# Nanobody mutations against a winged helix DNA-binding domain-containing protein

A largely helical surface that mixes leucines with charged and polar side chains poses a double problem: a binder has to cover the greasy parts without burying a charge that has no partner. Here that surface belongs to a winged helix DNA-binding domain-containing protein, and the binder is a nanobody. The structures and all effects on binding come from computer prediction, and none is measured.

Target sequence: MPDPGLDPVIHTEARLRVVSALSALGRGDRISFPRLQQLLDMTAGNLSTHLRRLEEADYVTITKTHEGRTPATYVELSDTGRAALDRYTRALRALLGGQL

Starting nanobody: QVQLVQSGGGLVQAGGSLRLSCAASVRIDELFFWGWYRQAPGKQRELVADIPINGLIIYADSGKGRFTISRDNAKNTVYLQMNRLKPEDTAVYYCHALDLKNLGKVAWGQGTQVTVSS

Predicted starting complex, target first:
Amino acid sequence: MPDPGLDPVIHTEARLRVVSALSALGRGDRISFPRLQQLLDMTAGNLSTHLRRLEEADYVTITKTHEGRTPATYVELSDTGRAALDRYTRALRALLGGQL
Amino acid sequence: QVQLVQSGGGLVQAGGSLRLSCAASVRIDELFFWGWYRQAPGKQRELVADIPINGLIIYADSGKGRFTISRDNAKNTVYLQMNRLKPEDTAVYYCHALDLKNLGKVAWGQGTQVTVSS
């Protein structure tokens, strides 16, 4: 069944890279902001902007905490975000099947 | 637009092996996914395997356990190793990729015939 819509929150190079990296983690696993920044080779401002857009859509969960006296920010793909990425990927594969 | 150049394929006896190759004109880290579909006569095109950019490889059930997809980032090339081939694997195999810098435009290779005789 074709799905003609591609989720505009995910359908950008930067945010697709973000959700894909998060999807590679196990369910319930999270990654620190600096580590995610390093993996994606993004500036802190750029990554923060994209994470805010994803959080507004409920696709990521951002947890701010302290490891002793040191503040830490962790990011994980939410259940809603995982479902959205799955729908997006299925929509792309449907387009592949229809374009040959 | 991304150019995909396939090589490999041909005629092989049942139980044999083949390795397909697909070279891309762009860097591997620009591609969201990269892999193969196949189409047998009179059938719809079906996914065989691909590697999404996050590295979580997907195999269709038909080749699971017999087919291995891999990539060589330095050569911008993806490989499909097909072992223990069966006559039902006979199809035209198409390399495909989606360019992150041009989402919505899918690249396809020229296709290569794989024929497995019993």
């Amino acid at each position: 069944m074709p799905d003609p819509g591609l989720d505009p929150v995910i359908h950008t190079e930067a945010r697709l890279r973000v959700v894909s990296a998060l999807s590679a983690l196990g369910r319930g696993d999270r990654i620190s902001f600096p580590r995610l920044q390093q993996l994606l080779d993004m500036t802190a401002g750029n990554l923060s902007t994209h994470l805010r857009r994803l959080e507004e859509a409920d696709y990521v969960t951002i947890t701010k905490t302290h490891e002793g006296r040191t503040p830490a920010t962790y990011v994980e793909l939410s259940d809603t975000g995982r479902a959205a990425l799955d729908r997006y990927t299925r929509a792309l594969r449907a387009l592949l099947g229809g374009q040959l | 637009q991304v150019q995909l150049v396939q090589s490999g394929g041909g005629l092989v006896q049942a139980g044999g092996s083949l390795r397909l190759s697909c070279a891309a004109s762009v860097r591997i880290d620009e591609l969201f996914f990269w892999g193969w579909y196949r189409q047998a006569p009179g059938k719809q095109r079906e996914l065989v395997a691909d590697i999404p950019i996050n590295g979580l490889i997907i195999y269709a059930d038909s080749g699971k356990g017999r087919f291995t997809i891999s990539r060589d980032n330095a050569k911008n090339t993806v490989y499909l190793q097909m072992n223990r081939l069966k006559p039902e694997d006979t199809a035209v195999y198409y390399c495909h990729a989606l360019d992150l810098k041009n989402l919505g435009k899918v690249a396809w290779g020229q296709g290569t015939q794989v024929t497995v005789s019993s």

Residues are numbered sequentially along each chain, without an antibody numbering scheme. Mutations are always in the nanobody, and each design is compared with the parent sequence, meaning the best one so far.

## Phe32 to Tyr, Phe33 to Met and Ile58 to Asn

This design ranks better than the starting nanobody and becomes the parent sequence. In CDR1, Phe32 lies against target Leu16, Tyr88 and Leu92, whereas Tyr32 has no stable partner. Met33 keeps the contact with target Leu92 and trades Leu96 for Arg93, which Asn58 in CDR2 meets more fully than Ile did. The pose also shifts, letting nanobody Glu30 form a salt bridge with target Arg17, so no single mutation can take the credit.

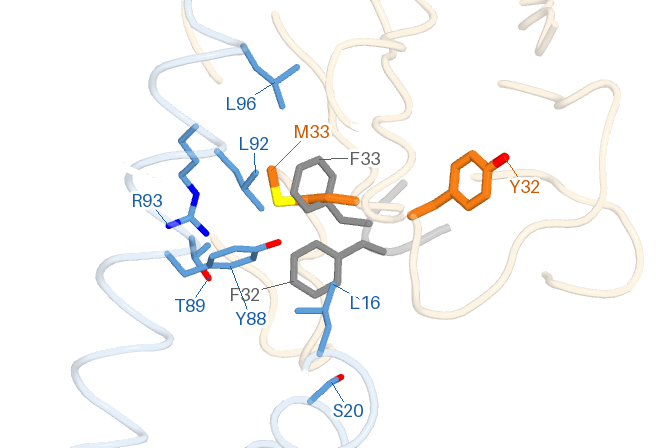
Phe32 to Tyr and Phe33 to Met near target Leu16, Tyr88, Leu92 and Arg93, with old side chains gray, new ones orange and target residues blue. Each close-up shows one of several predicted models, with close polar atoms joined by dashes; some don't hold up in repeat predictions, and the text doesn't count them.

## Asp50 to Glu and Lys101 to Asn

The pair scores far below the parent sequence, and no reliable pose emerges. In the parent, Asp50 of CDR2 forms a salt bridge with target Arg93, and Lys101 of CDR3 rests against target Glu13. Glu may be too long for that bridge, while Asn removes a positive charge beside an acid. Either could be responsible.

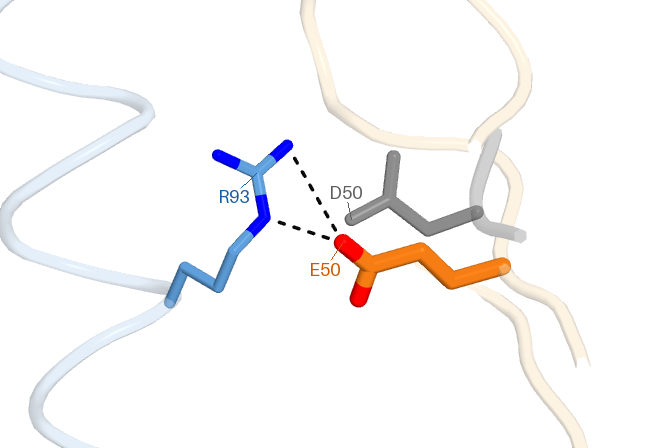
Asp50 to Glu beside target Arg93.

## Asp50 to Glu, Asn54 to His and Leu100 to Tyr

These mutations rank far worse, leaving the placement of the nanobody uncertain. Besides altering the bridge to target Arg93, they replace Asn54, which hydrogen-bonds to target Ser23, and the CDR3 leucine that covers target Leu16 and Leu92. All three side chains grow, so crowding is a plausible cause.

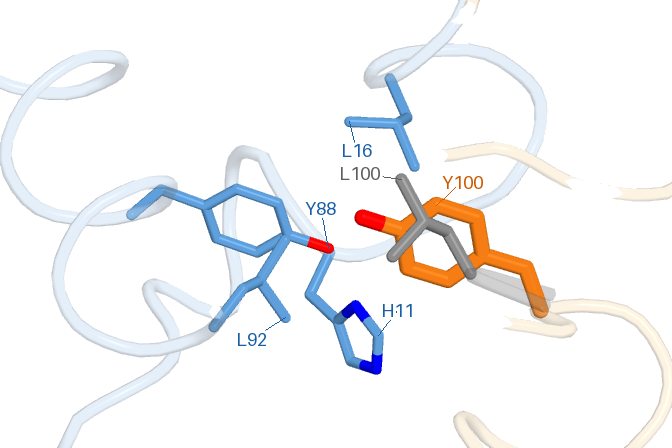
Leu100 to Tyr, laid onto the parent's pose, near target His11, Leu16, Tyr88 and Leu92.

## Ile53 to Leu

On its own, this CDR2 mutation scores far above the parent sequence and is carried forward. Ile53 touches target Leu16, Ser20 and Leu85; Leu53 keeps the first two and reaches Arg17 in place of Leu85. Framework Trp108 also gains contact with target Leu96. The two side chains are equally large and similarly greasy, so the benefit probably comes from shape: Leu branches one carbon farther from the backbone.

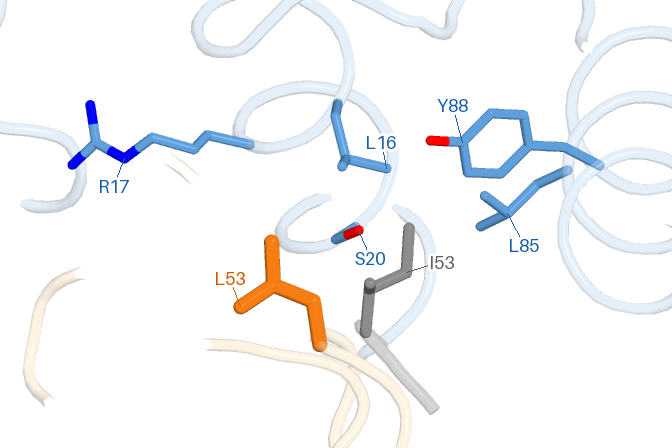
Ile53 to Leu among target Leu16, Arg17, Ser20, Leu85 and Tyr88.

## Asp29 to Ser

The design ranks far worse, although neither Asp nor Ser holds a lasting target contact at this CDR1 position. Elsewhere, nanobody His96 leaves target Leu96 and Lys101 leaves target Glu13, while Tyr32 gains target Tyr88 and Leu92. These mixed changes do not explain a drop of this size.

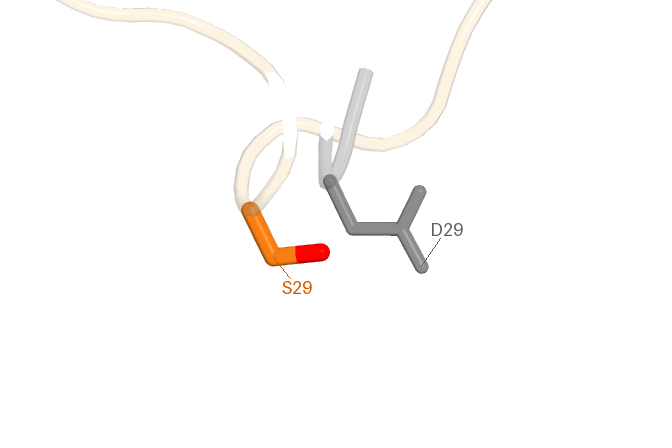
Asp29 to Ser, with no target residue near enough to be drawn.

## Met33 to Tyr and Pro52 to Asp

Together these score far below the parent sequence, with no dependable model of the complex. Met33 sits on target Leu92, and Pro52 in CDR2 only grazes target Thr89 and Arg93. A rigid ring may fit less easily than the flexible Met, and Asp brings a charge that is costly to bury, but the two effects cannot be separated.

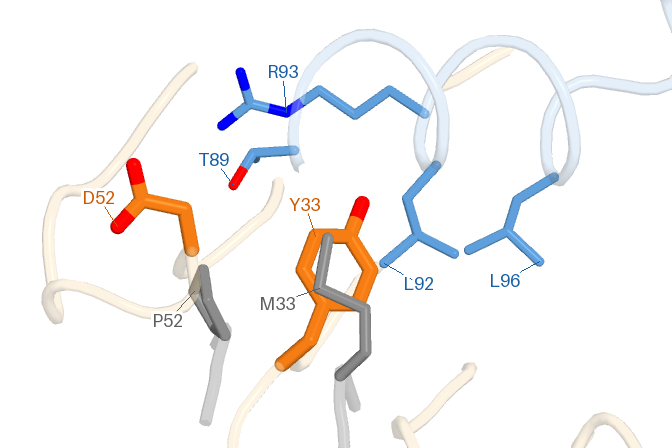
Met33 to Tyr and Pro52 to Asp near target Thr89, Leu92, Arg93 and Leu96.

## Leu103 to Lys

This single mutation ranks far worse, and the prediction no longer settles on a pose. In the parent, Leu103 of CDR3 nestles against the target loop residues His11 and Thr12. Target Glu13 is nearby, yet a positive charge evidently does not make up for the lost leucine. The spot seems to suit a compact hydrophobic group.

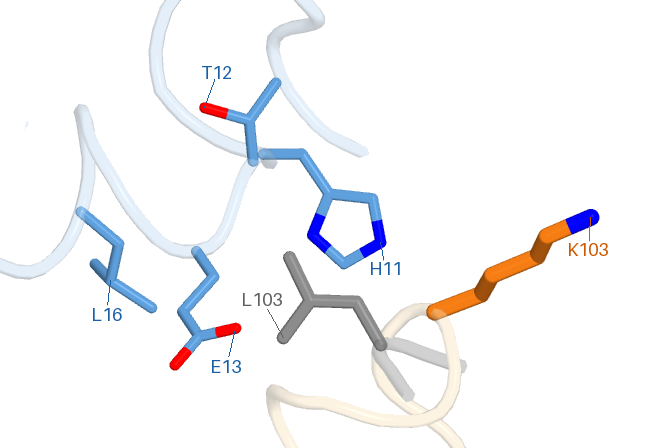
Leu103 to Lys beside target His11, Thr12, Glu13 and Leu16.

## Pro52 to Asp and Leu53 to Asn

The result is far below the parent sequence. The pose shifts, and Asp52 finds no consistent partner, even with target Arg93 in the vicinity. Asn53 hydrogen-bonds to target Ser20 but gives up the packing of Leu against Leu16, Arg17 and Ser20. One polar bond may be poor payment for that surface, though Asp52 could share the blame.

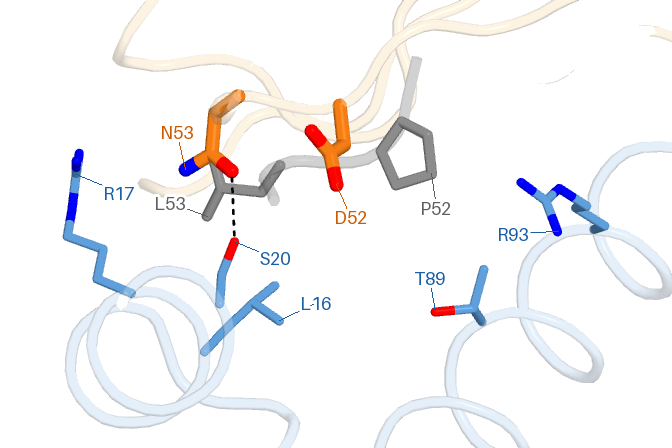
Pro52 to Asp and Leu53 to Asn near target Leu16, Arg17, Ser20, Thr89 and Arg93.

## Asn54 to Ser and Leu100 to Val

This design ranks far worse and yields no trustworthy pose. In the parent, Asn54 touches target Ser20 and hydrogen-bonds to Ser23, while nanobody Leu100 now lies along target Glu13 and Arg17. Both replacements keep the general chemistry but are shorter, so they may fall short of their partners.

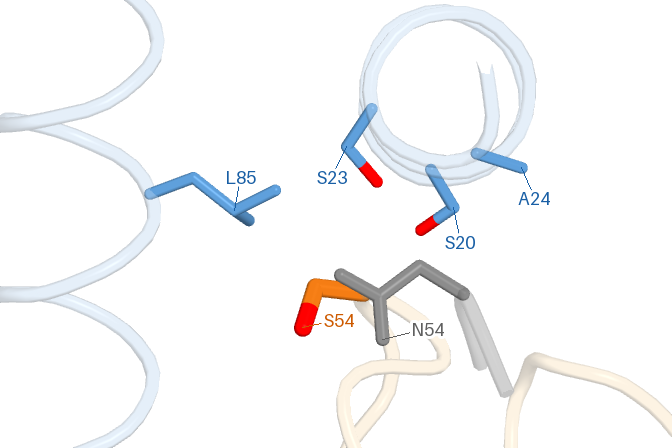
Asn54 to Ser near target Ser20, Ser23, Ala24 and Leu85.

## Glu30 to Asn and Pro52 to Leu

The two mutations score above the parent sequence, and both are kept. By now Glu30 in CDR1 has no persistent contact, whereas Asn30 hydrogen-bonds to target Arg17. Leu52 rests on target Thr89, which Pro only brushed. Nanobody Tyr32 also settles against target Tyr88 and Leu92 and hydrogen-bonds to Thr89, although Lys101 loses its packing against Glu13. Closer fit on both sides of the site is a likely explanation, with each mutation's share unknown.

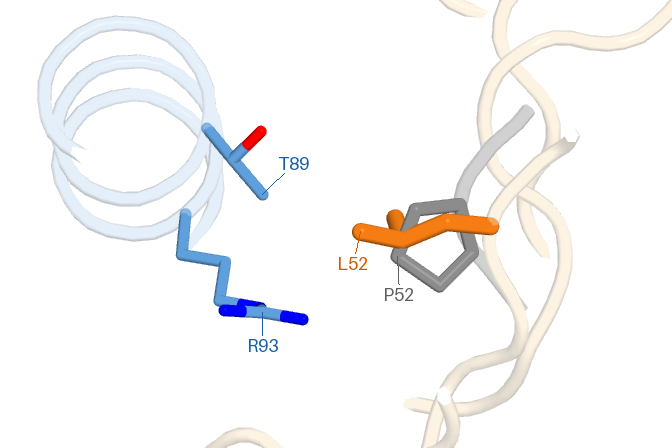
Pro52 to Leu beside target Thr89 and Arg93.

## Val106 to Met

The design ranks level with the parent sequence, which stays in place. Val and Met both reach target Leu96 from CDR3, and framework Arg45 loses its contact with target Leu100. The position appears to accept a longer hydrophobic side chain without profiting from it.

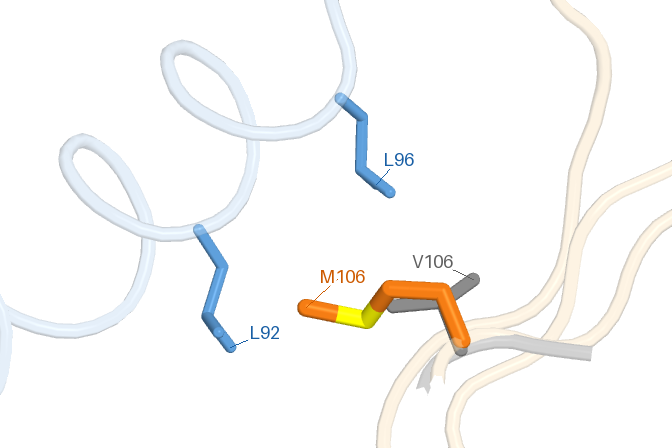
Val106 to Met near target Leu92 and Leu96.

## Leu53 to Val, Asn54 to Phe and Asn58 to Trp

This CDR2 combination scores far below the parent sequence. Val53 hardly reaches target Ser20, and Trp58 lies against Arg93 as Asn did. Phe54 spreads over target Ser20, Ala21 and Leu39 but cannot make the hydrogen bond to Ser23. The bond from nanobody Asn30 to target Arg17 also disappears. Added hydrophobic bulk does not seem to repay these losses.

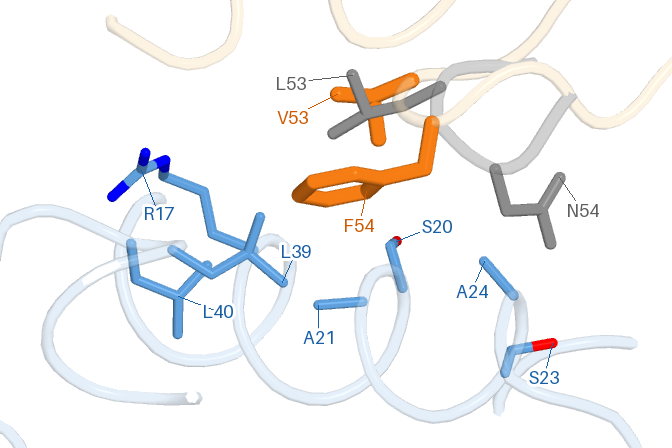
Leu53 to Val and Asn54 to Phe near target Ser20, Ala21, Ser23 and Leu39.

## Asp50 to Glu, Leu98 to Phe and Leu103 to Tyr

The design ranks far worse, without a credible pose. In the parent, Leu98 of CDR3 covers target Leu92, and Leu103 contacts target His11, Thr12 and Leu16 while its backbone hydrogen-bonds to His11. Aromatic rings may be too bulky here. However, every design with Glu50 has lost its pose, so a disturbed bridge to target Arg93 could suffice, though that mutation is never tested alone.

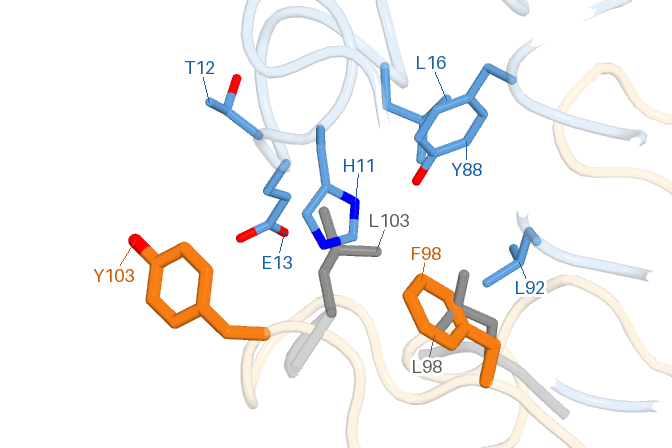
Leu98 to Phe and Leu103 to Tyr near target His11, Thr12, Leu16, Tyr88 and Leu92.

## Asp29 to Ser and Leu98 to Val

These score about the same as the parent sequence and are not adopted. Asp29 only skims target Arg17, while Ser29 makes a backbone hydrogen bond to it. The shorter Val98 nearly loses touch with target Leu92. A gain and a loss may cancel. Since Ser29 alone ranked far worse in an earlier parent, its effect seems to depend on the surrounding sequence.

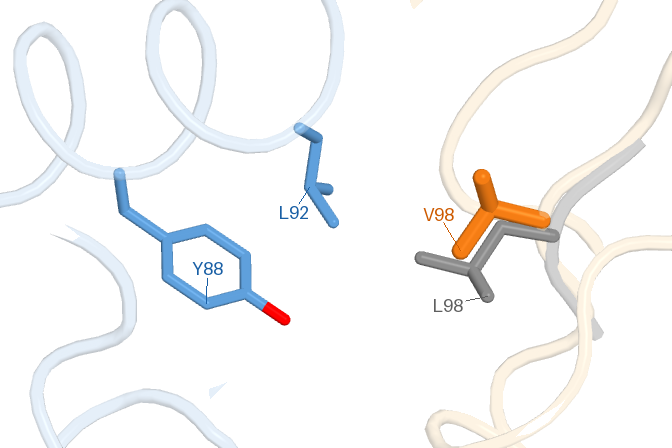
Leu98 to Val beside target Tyr88 and Leu92.

## Leu31 to Ile and Val106 to Met

The ranking is essentially unchanged, so the parent sequence stands. Neither Leu nor Ile at CDR1 position 31 engages the target steadily, and Met106 again takes over the contact with target Leu96. Both are conservative exchanges that appear to leave the interface intact.

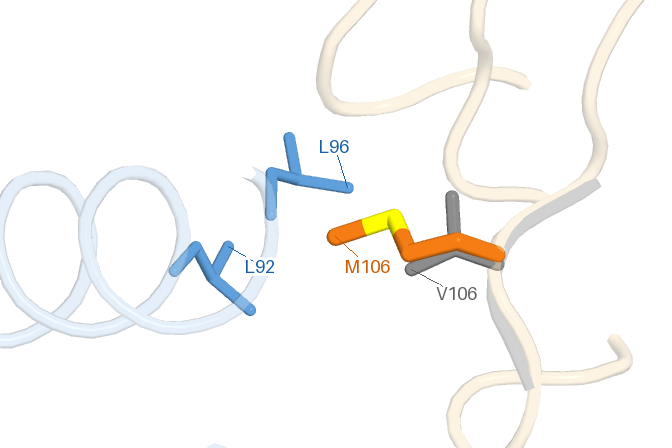
Val106 to Met next to target Leu92 and Leu96.

## Asp29 to Ser, Leu100 to Pro and Val106 to Met

This design scores below the parent sequence. Ser29 has no firm contact, Met106 stays on target Leu96, and Pro100 keeps the leucine's contacts with target Leu16 and Arg17 while adding Glu13. However, nanobody Lys101 now merely touches Glu13 instead of forming a salt bridge, and Asn30 loses its bond to Arg17. As Met106 is neutral alone, Ser29 or a loop stiffened by Pro is the likelier cause.

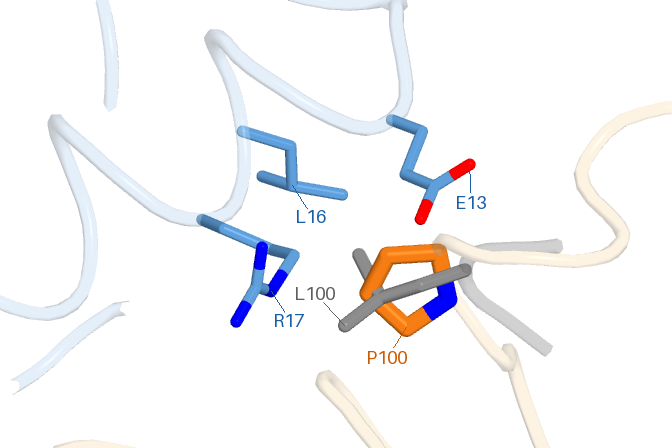
Leu100 to Pro against target Glu13, Leu16 and Arg17.

## Leu52 to Ile, Asn58 to Gln and Leu98 to Pro

The three rank far worse, and no convincing pose remains. In the parent, Leu52, Asn58 and Leu98 meet target Thr89, Arg93 and Leu92 respectively, all on one helix. Ile moves a branch point and Gln adds length. Pro is the most drastic change, since it removes a backbone NH and may distort the base of CDR3.

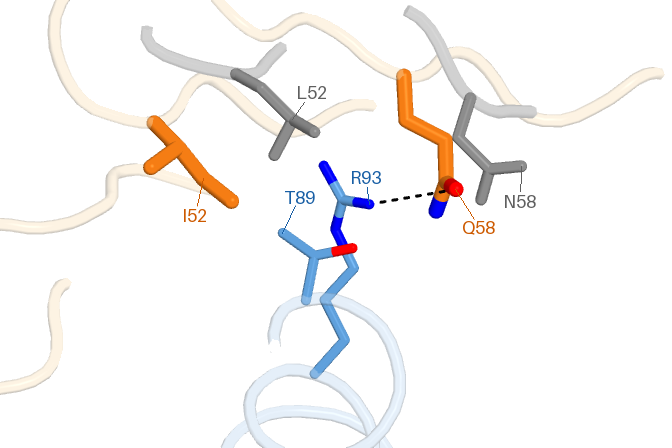
Leu52 to Ile and Asn58 to Gln near target Thr89 and Arg93.

## Asn58 to Leu and Leu98 to Pro

This pair also falls far below the parent sequence, with the pose unresolved. Leu58 removes a polar amide beside target Arg93, and Pro98 again replaces the leucine on target Leu92. Val98 was tolerated in another design, which points to backbone strain more than lost bulk, but both Pro98 designs also alter position 58.

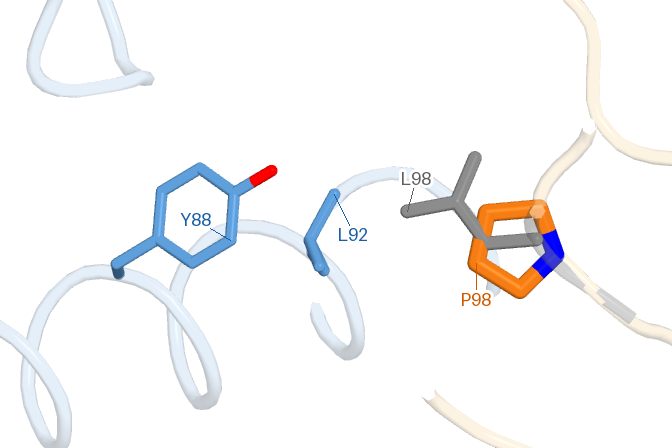
Leu98 to Pro, laid onto the parent's pose, near target Tyr88 and Leu92.

## The best design

The best design carries Glu30 to Asn, Phe32 to Tyr, Phe33 to Met, Pro52 to Leu, Ile53 to Leu and Ile58 to Asn. It ranks far better than the starting nanobody, and its interface is predicted with confidence.

Final sequence: QVQLVQSGGGLVQAGGSLRLSCAASVRIDNLYMWGWYRQAPGKQRELVADILLNGLINYADSGKGRFTISRDNAKNTVYLQMNRLKPEDTAVYYCHALDLKNLGKVAWGQGTQVTVSS

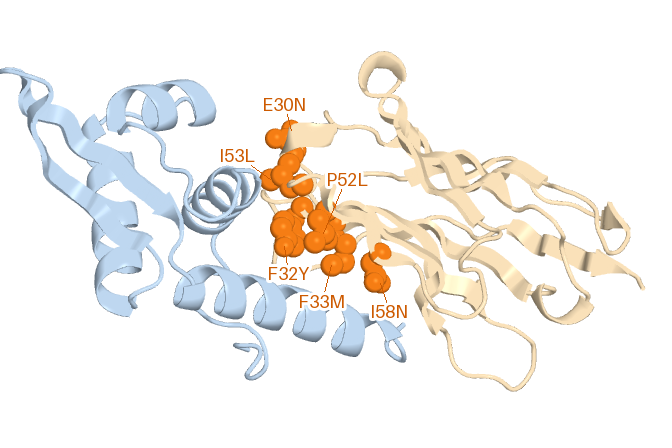
The whole final complex, with the target pale blue, the nanobody pale orange and side chains that differ from the start as orange spheres.

## What this target wants from a binder

The predictions favor hydrophobic cover for target Leu16, Leu92 and Leu96. Nanobody Tyr32, Met33 and Leu98 meet Leu92; Tyr32, Leu100 and Leu103 meet Leu16; and Tyr37, His96, Val106 and Trp108 surround Leu96. The clearest single-mutation evidence favors Leu over Ile at nanobody position 53, beside target Ser20, and Leu over Lys at 103, beside target His11 and Thr12. Position 106 accepts Val or Met.

Around this core, the favored design pairs nanobody Asp50 with target Arg93 and Lys101 with Glu13. Its Asn30, Tyr32 and Asn54 hydrogen-bond to target Arg17, Thr89 and Ser23 respectively, while Leu52 and Asn58 lie against Thr89 and Arg93.

The predictions argue against Lys at nanobody position 103 and, in at least one background, Ser at 29. They also disfavor Glu at 50, Asp at 52, Pro at 98 and replacements for Asn54 or Leu100, although these appear only in combinations. Overall, they favor well-fitted, medium-sized side chains that preserve the polar pairings over added bulk.